# Reshaping a nanobody interface, side chain by side chain

The target is the FeS cluster biogenesis domain-containing protein from Paucilactobacillus suebicus.

Target sequence: MVKMKLTVSKEAAKYIENHLNHPNQKLLLSYDDGVGPFSKVGVCSLDTAFQIIAVSKELPTPDYDAKLESNIGEFEYKAYSKAYLGENLRLDLNEKYKTLSLSSEEETLDSSIVLLDLTGNTEEFV

Starting nanobody, numbered sequentially along the chain: QVQLVESGGGLVQAGGSLRLSCAASERISDFYAMGWFRQAPGKEREFVAAIKIVIDSTDYADSVKGRFTISRDNNKNTISLQMNSLKPEDTAVYYCAANKRLFSSVRSEYYDHWGQGTQVTVSS

The two are predicted to dock like this:
């Protein structure tokens, strides 16, 4: 089975580093379909809600039970959300609007990803 | 497992030049950042220079700006440190380091892979 991989563009990597450059972070790729107990955290997506969330490396994230390799390091994600992803993912920056977009080989999955830094949060994520 | 091997150290007179190389056991494009640190006897290891491979940017310690230049050679899987206008204060063991994750390139605790070091001695 082909392993999932995320490729982050040079421009997207710069954007993320400028907003999330903390020494003890881990990154989550979080699917939020607009339902459930955690769908309300600052999300303003049109059709689907993927978020990139930075949290403390030590924070337990038991529901983020799968790992996604990338050229900027590892992301944790919820294994059930694999159905909404693909095997060869890209994260790009729209320079005009300063928005991150996630795509697969076949389609754009989210054209305006929310980038959240919750590194100070000590509550468990579910 | 990643291996990093430094070369090019030696003895040089003050005002002279030296070029260090670091060979990696895998493609350097697999790393987010690579860099150089140094440690003089009785001192803590300190940052010298780094290159963030993914975003193609460089950082230098203030003490070496304008004198040292970090570069990469993707074909040889190496990074290099050109050291000019060397001073006795530059005497140290120089270490190559690399990491695969997006975060600070100047802090040694965020580098996952280290070489064994090469001695640079600058005589007056």
């Amino acid at each position: 089975m082909v392993k999932m991989k995320l490729t982050v563009s040079k421009e997207a990597a710069k954007y993320i580093e400028n907003h999330l450059n903390h020494p003890n972070q881990k990154l989550l790729l979080s699917y939020d379909d607009g339902v459930g107990p955690f769908s309300k955290v600052g999300v303003c997506s049109l059709d689907t809600a993927f978020q990139i969330i930075a949290v403390s490396k030590e924070l337990p994230t038991p529901d983020y039970d799968a790992k996604l390799e990338s050229n900027i390091g590892e992301f944790e994600y919820k294994a059930y959300s694999k159905a909404y992803l693909g095997e060869n993912l890209r994260l790009d920056l729209n320079e005009k609007y300063k928005t991150l977009s996630l795509s697969s080989e076949e389609e754009t999955l989210d054209s305006s990803i929310v980038l959240l830094d919750l590194t100070g949060n000590t509550e468990e994520f579910v | 497992q990643v291996q990093l091997v430094e070369s090019g150290g030696g003895l040089v007179q003050a005002g002279g030049s030296l070029r260090l190389s670091c060979a990696a056991s895998e493609r350097i494009s697999d790393f987010y950042a690579m860099g150089w640190f140094r440690q003089a006897p009785g001192k803590e290891r300190e940052f010298v220079a780094a290159i963030k491979i993914v975003i193609d940017s460089t950082d230098y310690a203030d003490s070496v700006k304008g004198r040292f230049t970090i570069s990469r050679d993707n074909n040889k899987n190496t990074i290099s440190l050109q050291m000019n206008s060397l001073k006795p204060e530059d005497t140290a063991v120089y270490y190559c380091a690399a990491n695969k994750r997006l975060f600070s390139s100047v802090r040694s605790e965020y580098y996952d892979h280290w070489g064994q070091g090469t001695q640079v001695t600058v005589s007056s």

Every structure and binding effect described here is computed rather than measured.

## The target's helix and neighboring Ile72

The first variant changes the binder's Tyr32 to His in CDR1 and Leu102 to Phe in CDR3. Its predicted association with the target is strongly disfavored relative to the starting design. Originally, Tyr32 hydrogen-bonds to target Glu17 and rests against Ile72, while Leu102 contacts the target's Ile16, Glu17 and Ile72. The variant cannot be placed reliably, so its contacts cannot show which substitution is responsible. Neither is kept.

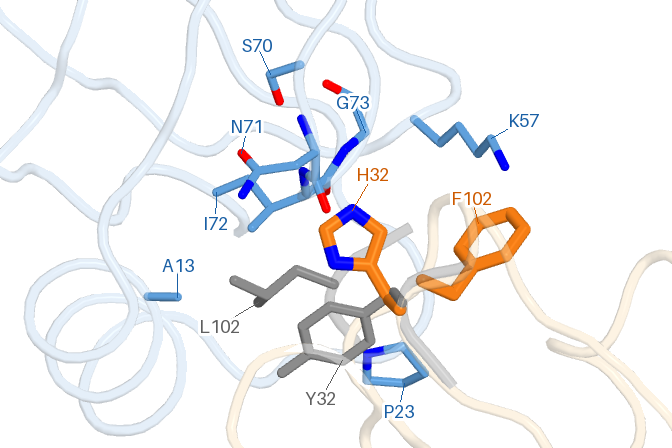
Tyr32 to His and Leu102 to Phe, overlaid on the earlier pose near target Ala13 and Ile72, with old side chains gray, new ones orange and target residues blue. Each close-up shows one of several predicted models, with close polar atoms joined by dashes; the description keeps to bonds found in a majority of the models.

Grafting Ile55 to Trp onto the starting design's CDR2 greatly loosens its predicted grip. Isoleucine lies against Ala13 and Lys14 of the target's helix. No dependable binding geometry emerges for tryptophan, whose double ring may be too large for this spot.

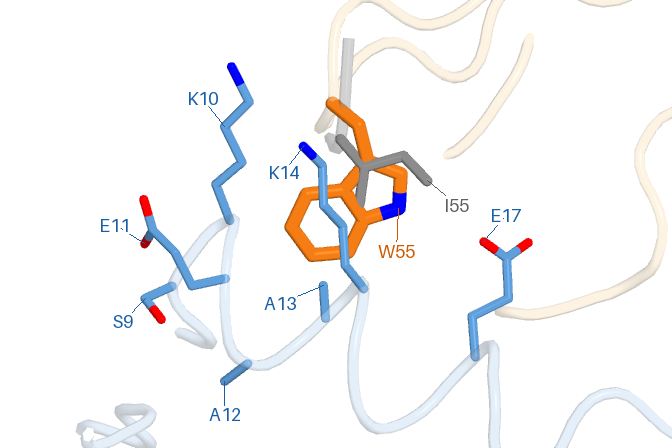
Ile55 to Trp, overlaid on the earlier pose beside target Lys10, Ala13 and Lys14.

In silico, the Ile55 to Tyr variant's affinity declines relative to the starting design. The loss is less severe than with tryptophan, but the pose is again uncertain. Together, these results suggest that the surface at target Ala13 and Lys14 accommodates aromatic rings poorly. Ile55 stays.

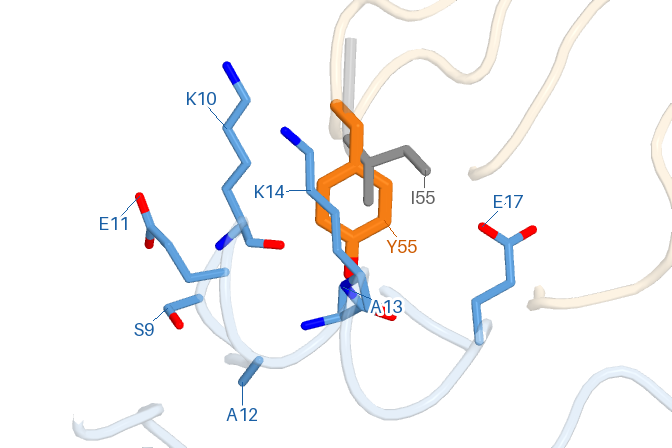
Ile55 to Tyr, overlaid on the earlier pose beside target Ala13, Lys14 and Glu17.

For the binder carrying Leu102 to Ile, predicted association is favored over the starting design. Isoleucine preserves the packing against target Ile16, Glu17 and Ile72 and the backbone hydrogen bond with Ile72, and also reaches Ala13. It is the same size as leucine but branches closer to the backbone, so the gain probably reflects a better-fitting shape. This becomes the best design so far.

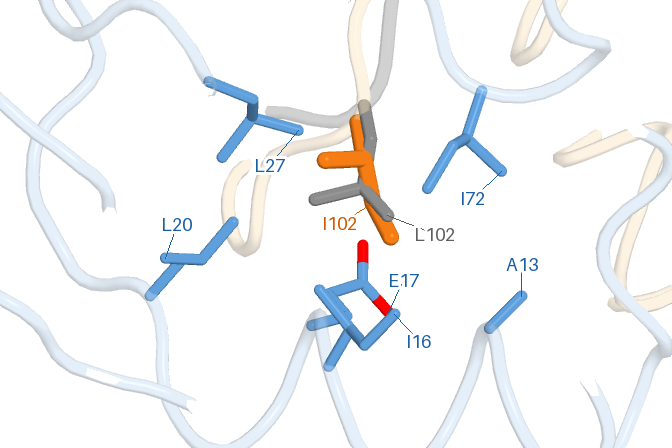
Leu102 to Ile among target Ala13, Ile16, Glu17 and Ile72.

Adding Tyr32 to Trp and Val54 to Ile to that design sharply weakens its modelled grip. Trp32 still lies against target Glu17 and Ile72 but lacks tyrosine's hydrogen bond to Glu17. Where Val54 rested on target Asn71, Ile54 only grazes that residue, Lys10, Ala13 and Ile72. Either loss could matter, and both substitutions are dropped.

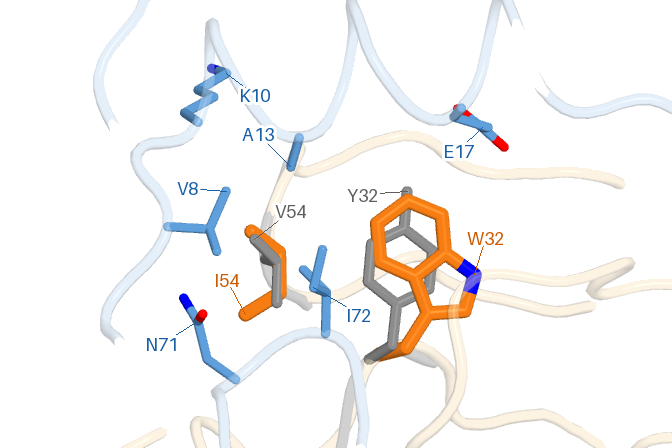
Tyr32 to Trp and Val54 to Ile near target Ala13, Glu17, Asn71 and Ile72.

## Around the target's Lys57, Glu74 and Lys10

With Arg101 to Gln, computed affinity improves over the best design so far. Arginine held a positive charge near the target's Lys57, whereas neutral glutamine sits against target Gly73 and hydrogen-bonds to the backbone of Glu74. Elsewhere, binder Asp112 gains a salt bridge with Lys57, and binder Tyr110 meets target His22. Exchanging repulsion for attraction plausibly explains the gain, and Gln101 is carried forward.

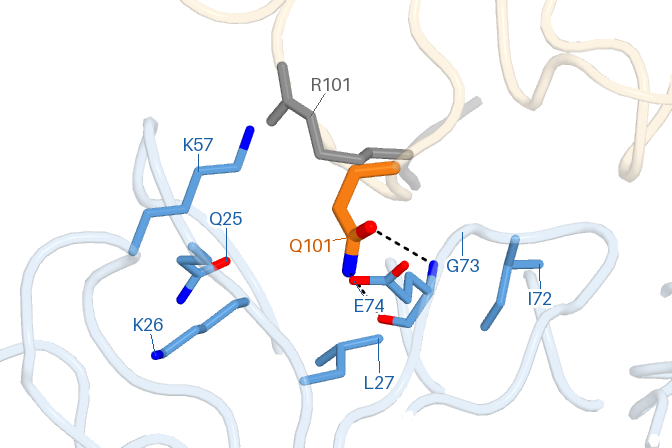
Arg101 to Gln beside target Lys57, Gly73 and Glu74.

When the binder carries Ile55 to Leu and Asn99 to Arg, its predicted association is favored over the best design so far. Leu55 keeps the contacts with target Ala13 and Lys14 and adds Lys10, whose long hydrocarbon stem can suit an aliphatic partner. Asn99 had no consistent contact, and Arg99 only brushes target Pro23.

Other contacts shift too. Binder Val54 moves from target Ile72 to Ala13, and binder Phe103 gains target His22 and Pro23. Binder Ser104 loses a hydrogen bond to the target's Leu20 backbone, and binder Tyr110 leaves His22. Neither substitution can be credited alone, and both are kept.

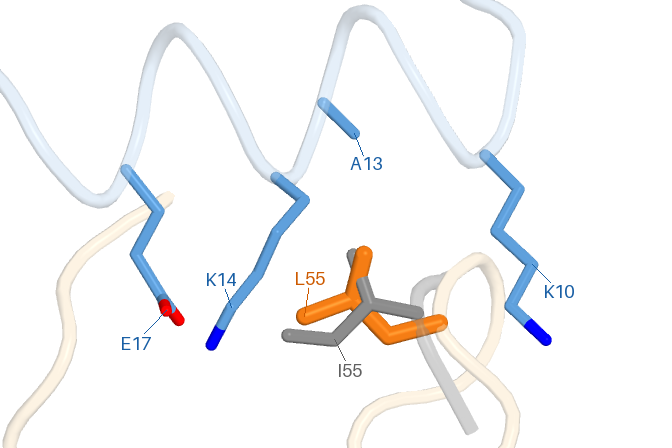
Ile55 to Leu beside target Lys10, Ala13 and Lys14.

Grafting Asp56 to Glu onto this design leaves its predicted grip about the same. Aspartate had no regular partner, while the longer glutamate forms a salt bridge with target Lys10. However, binder Leu55 loses its contact with that lysine, so one interaction may simply replace another. Asp56 stays.

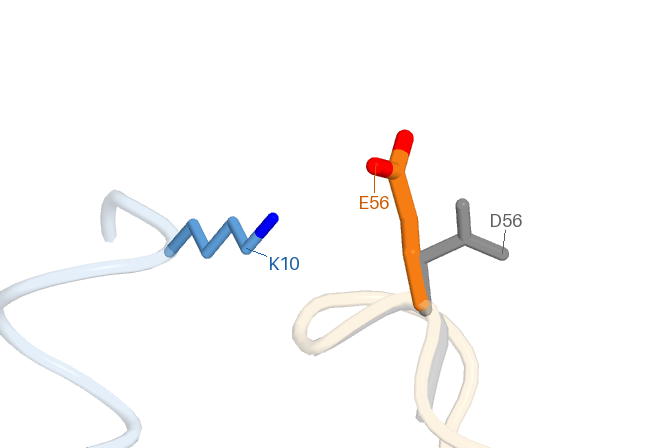
Asp56 to Glu with target Lys10.

In silico, the Gln101 to Tyr variant's affinity is on par with the best design so far. Tyrosine keeps the contact with target Gly73 and lies against Glu74 instead of hydrogen-bonding to its backbone. Since two dissimilar neutral residues fare alike, the earlier gain here may owe most to removing arginine's charge. Gln101 is retained.

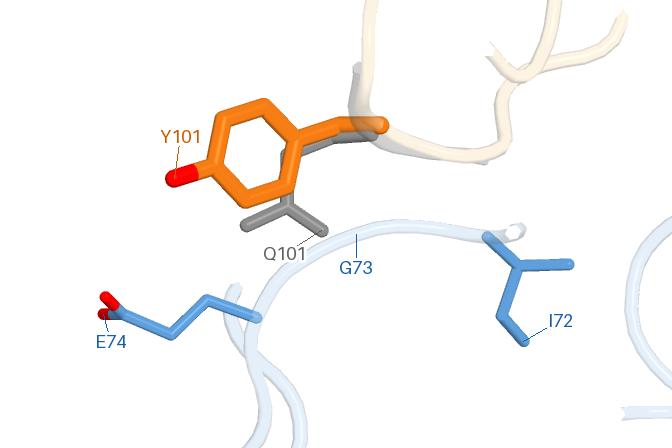
Gln101 to Tyr beside target Ile72, Gly73 and Glu74.

## Along the target's loop from Leu20 to Pro23

For the binder carrying Ile102 to Tyr, modelled association is disfavored relative to the best design so far. Tyrosine keeps the interactions with target Ile16 and Ile72, reaches Leu20 and Leu27, and hydrogen-bonds to Gln25 and the Leu20 backbone. Yet it gives up target Ala13 and Glu17. A compact fit against the helix appears to be worth more than these new contacts, and Ile102 remains.

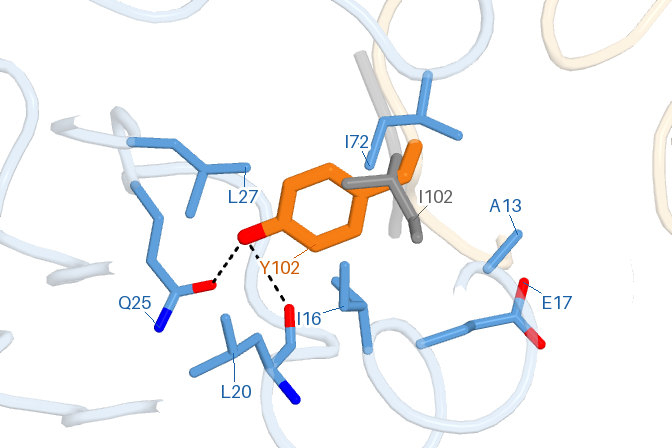
Ile102 to Tyr among target Ile16, Leu20, Gln25, Leu27 and Ile72.

Introducing Lys52 to Asn together with Phe103 to Lys greatly loosens the binder's expected grip. Lys52 lay against target Glu17 and formed a salt bridge with it, but the short, neutral asparagine hardly reaches it. Phe103 covered target Asn21, His22 and Pro23, of which Lys103 keeps only Pro23. Binder Val54 also shifts from target Ala13 to Asn71 and Ile72. Losing the charge pair, the aromatic packing or both could explain the drop, and the variant is set aside.

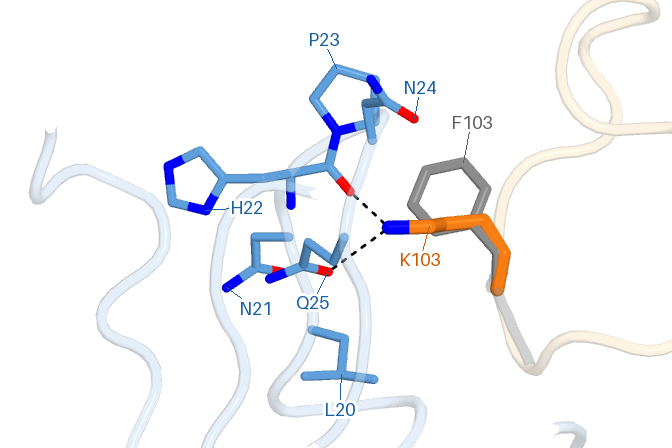
Phe103 to Lys beside target Asn21, His22 and Pro23.

With Val106 to Thr and Tyr110 to Asn, computed affinity falls far below the best design so far. Position 106 has no lasting target contact in either form. Tyr110 rested on target Pro23, a commonly favorable pairing of rings, whereas Asn110 merely skims target Asn24. Binder Phe103 trades target His22 for Gln25, binder Arg107 meets Pro23, and binder Val54 leaves target Ala13. Binder Arg27 is no longer near the like-charged target Lys5, but any relief seems insufficient. The pair is not kept.

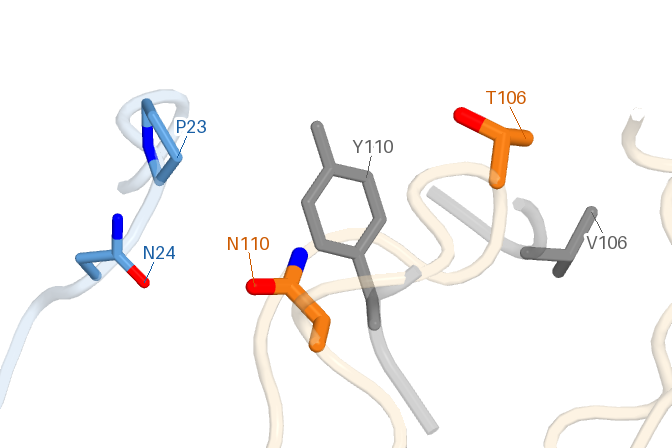
Val106 to Thr and Tyr110 to Asn, with target Pro23 and Asn24.

## The binder's loops around positions 29, 32, 54 and 106

For the binder carrying Ser29 to Asp, predicted association is on par with the best design so far. Both side chains only graze target Asn71, so the added negative charge probably has little to act on. Ser29 stays.

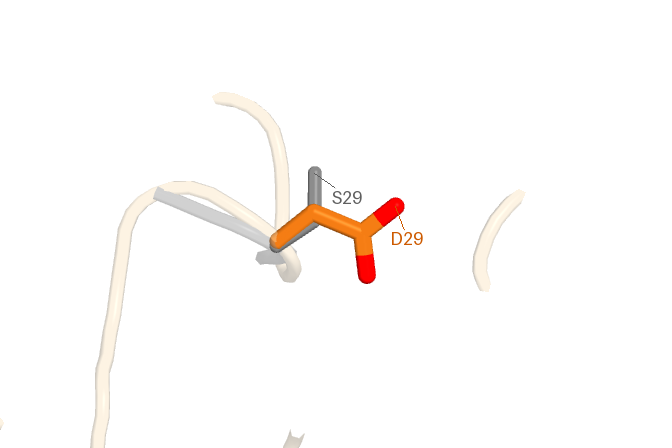
Ser29 to Asp, with no target residue close enough to draw.

Grafting Val106 to Thr alone onto the best design so far leaves its modelled grip essentially unchanged. Neither residue engages the target consistently, and valine is retained. Separating the earlier pair in this way points to Tyr110 to Asn as the likely source of that large loss.

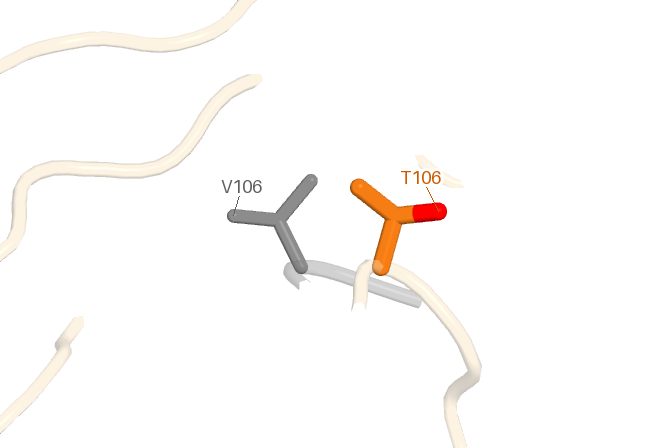
Val106 to Thr, with no target residue near enough to show.

In silico, combining Tyr32 to Leu with Val54 to Gln lowers affinity steeply relative to the best design so far. Leucine cannot supply tyrosine's hydrogen bond to target Glu17, and glutamine puts a polar group where valine met target Ala13. No trustworthy pose is available to test either explanation, and both substitutions are discarded.

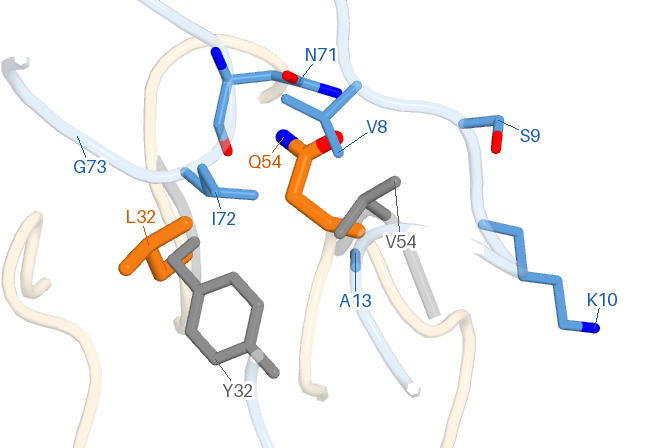
Tyr32 to Leu and Val54 to Gln, overlaid on the earlier pose near target Ala13, Asn71 and Ile72.

With Ser29 to Gly, the binder's predicted association roughly matches the best design so far. Contact with target Asn71 is marginal with or without the side chain, suggesting that it contributes little. Serine is retained.

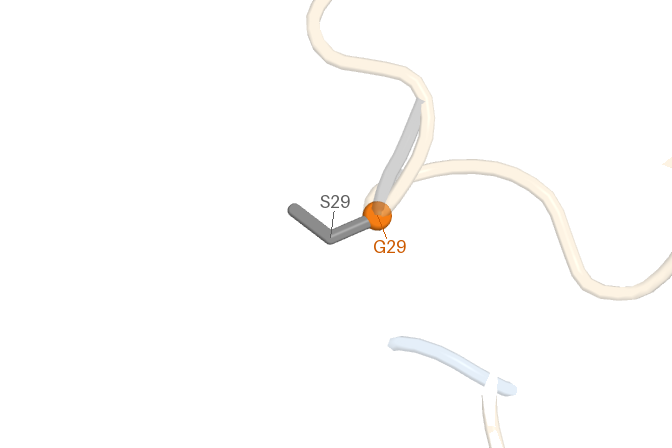
Ser29 to Gly, with no target residue within drawing distance.

## The interface as a whole

The best design overall carries Ile55 to Leu, Asn99 to Arg, Arg101 to Gln and Leu102 to Ile. It is predicted to bind far better than the starting nanobody, with a confidently modelled interface.

Final sequence: QVQLVESGGGLVQAGGSLRLSCAASERISDFYAMGWFRQAPGKEREFVAAIKIVLDSTDYADSVKGRFTISRDNNKNTISLQMNSLKPEDTAVYYCAARKQIFSSVRSEYYDHWGQGTQVTVSS

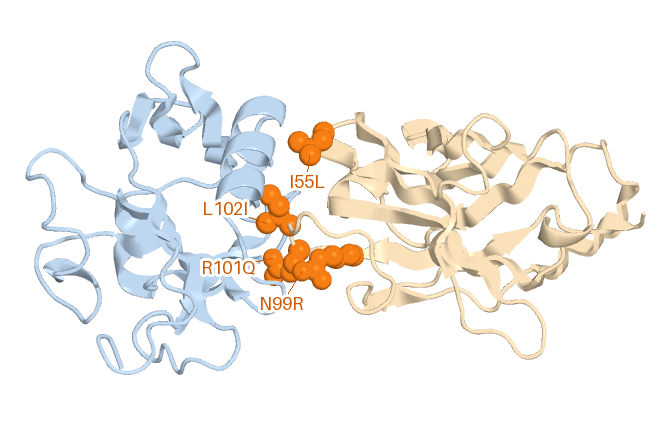
The final complex, with the target pale blue, the binder pale orange and side chains that differ from the start as orange spheres.

Against the target's helix, the predictions favor aliphatic binder side chains: isoleucine at 102, between the helix and target Ile72, and leucine at 55, although leucine is tested only alongside Arg99. Aromatic rings are best avoided at both positions. Binder Lys100 and Ile102 make backbone hydrogen bonds to target Gly73 and Ile72. Between them, position 101 is predicted to prefer a neutral residue, such as glutamine or tyrosine, to a positive charge near target Lys57.

The predictions also favor keeping the binder's Tyr32 and Lys52 as hydrogen-bond and charge partners for target Glu17, and its aromatic Phe103 and Tyr110 against the loop around target Pro23. The case is clearest for Tyr110, since the others, like binder Val54, change only in pairs that are never separated. The substitutions tried at binder positions 29, 56 and 106 make little predicted difference, even when one adds a salt bridge.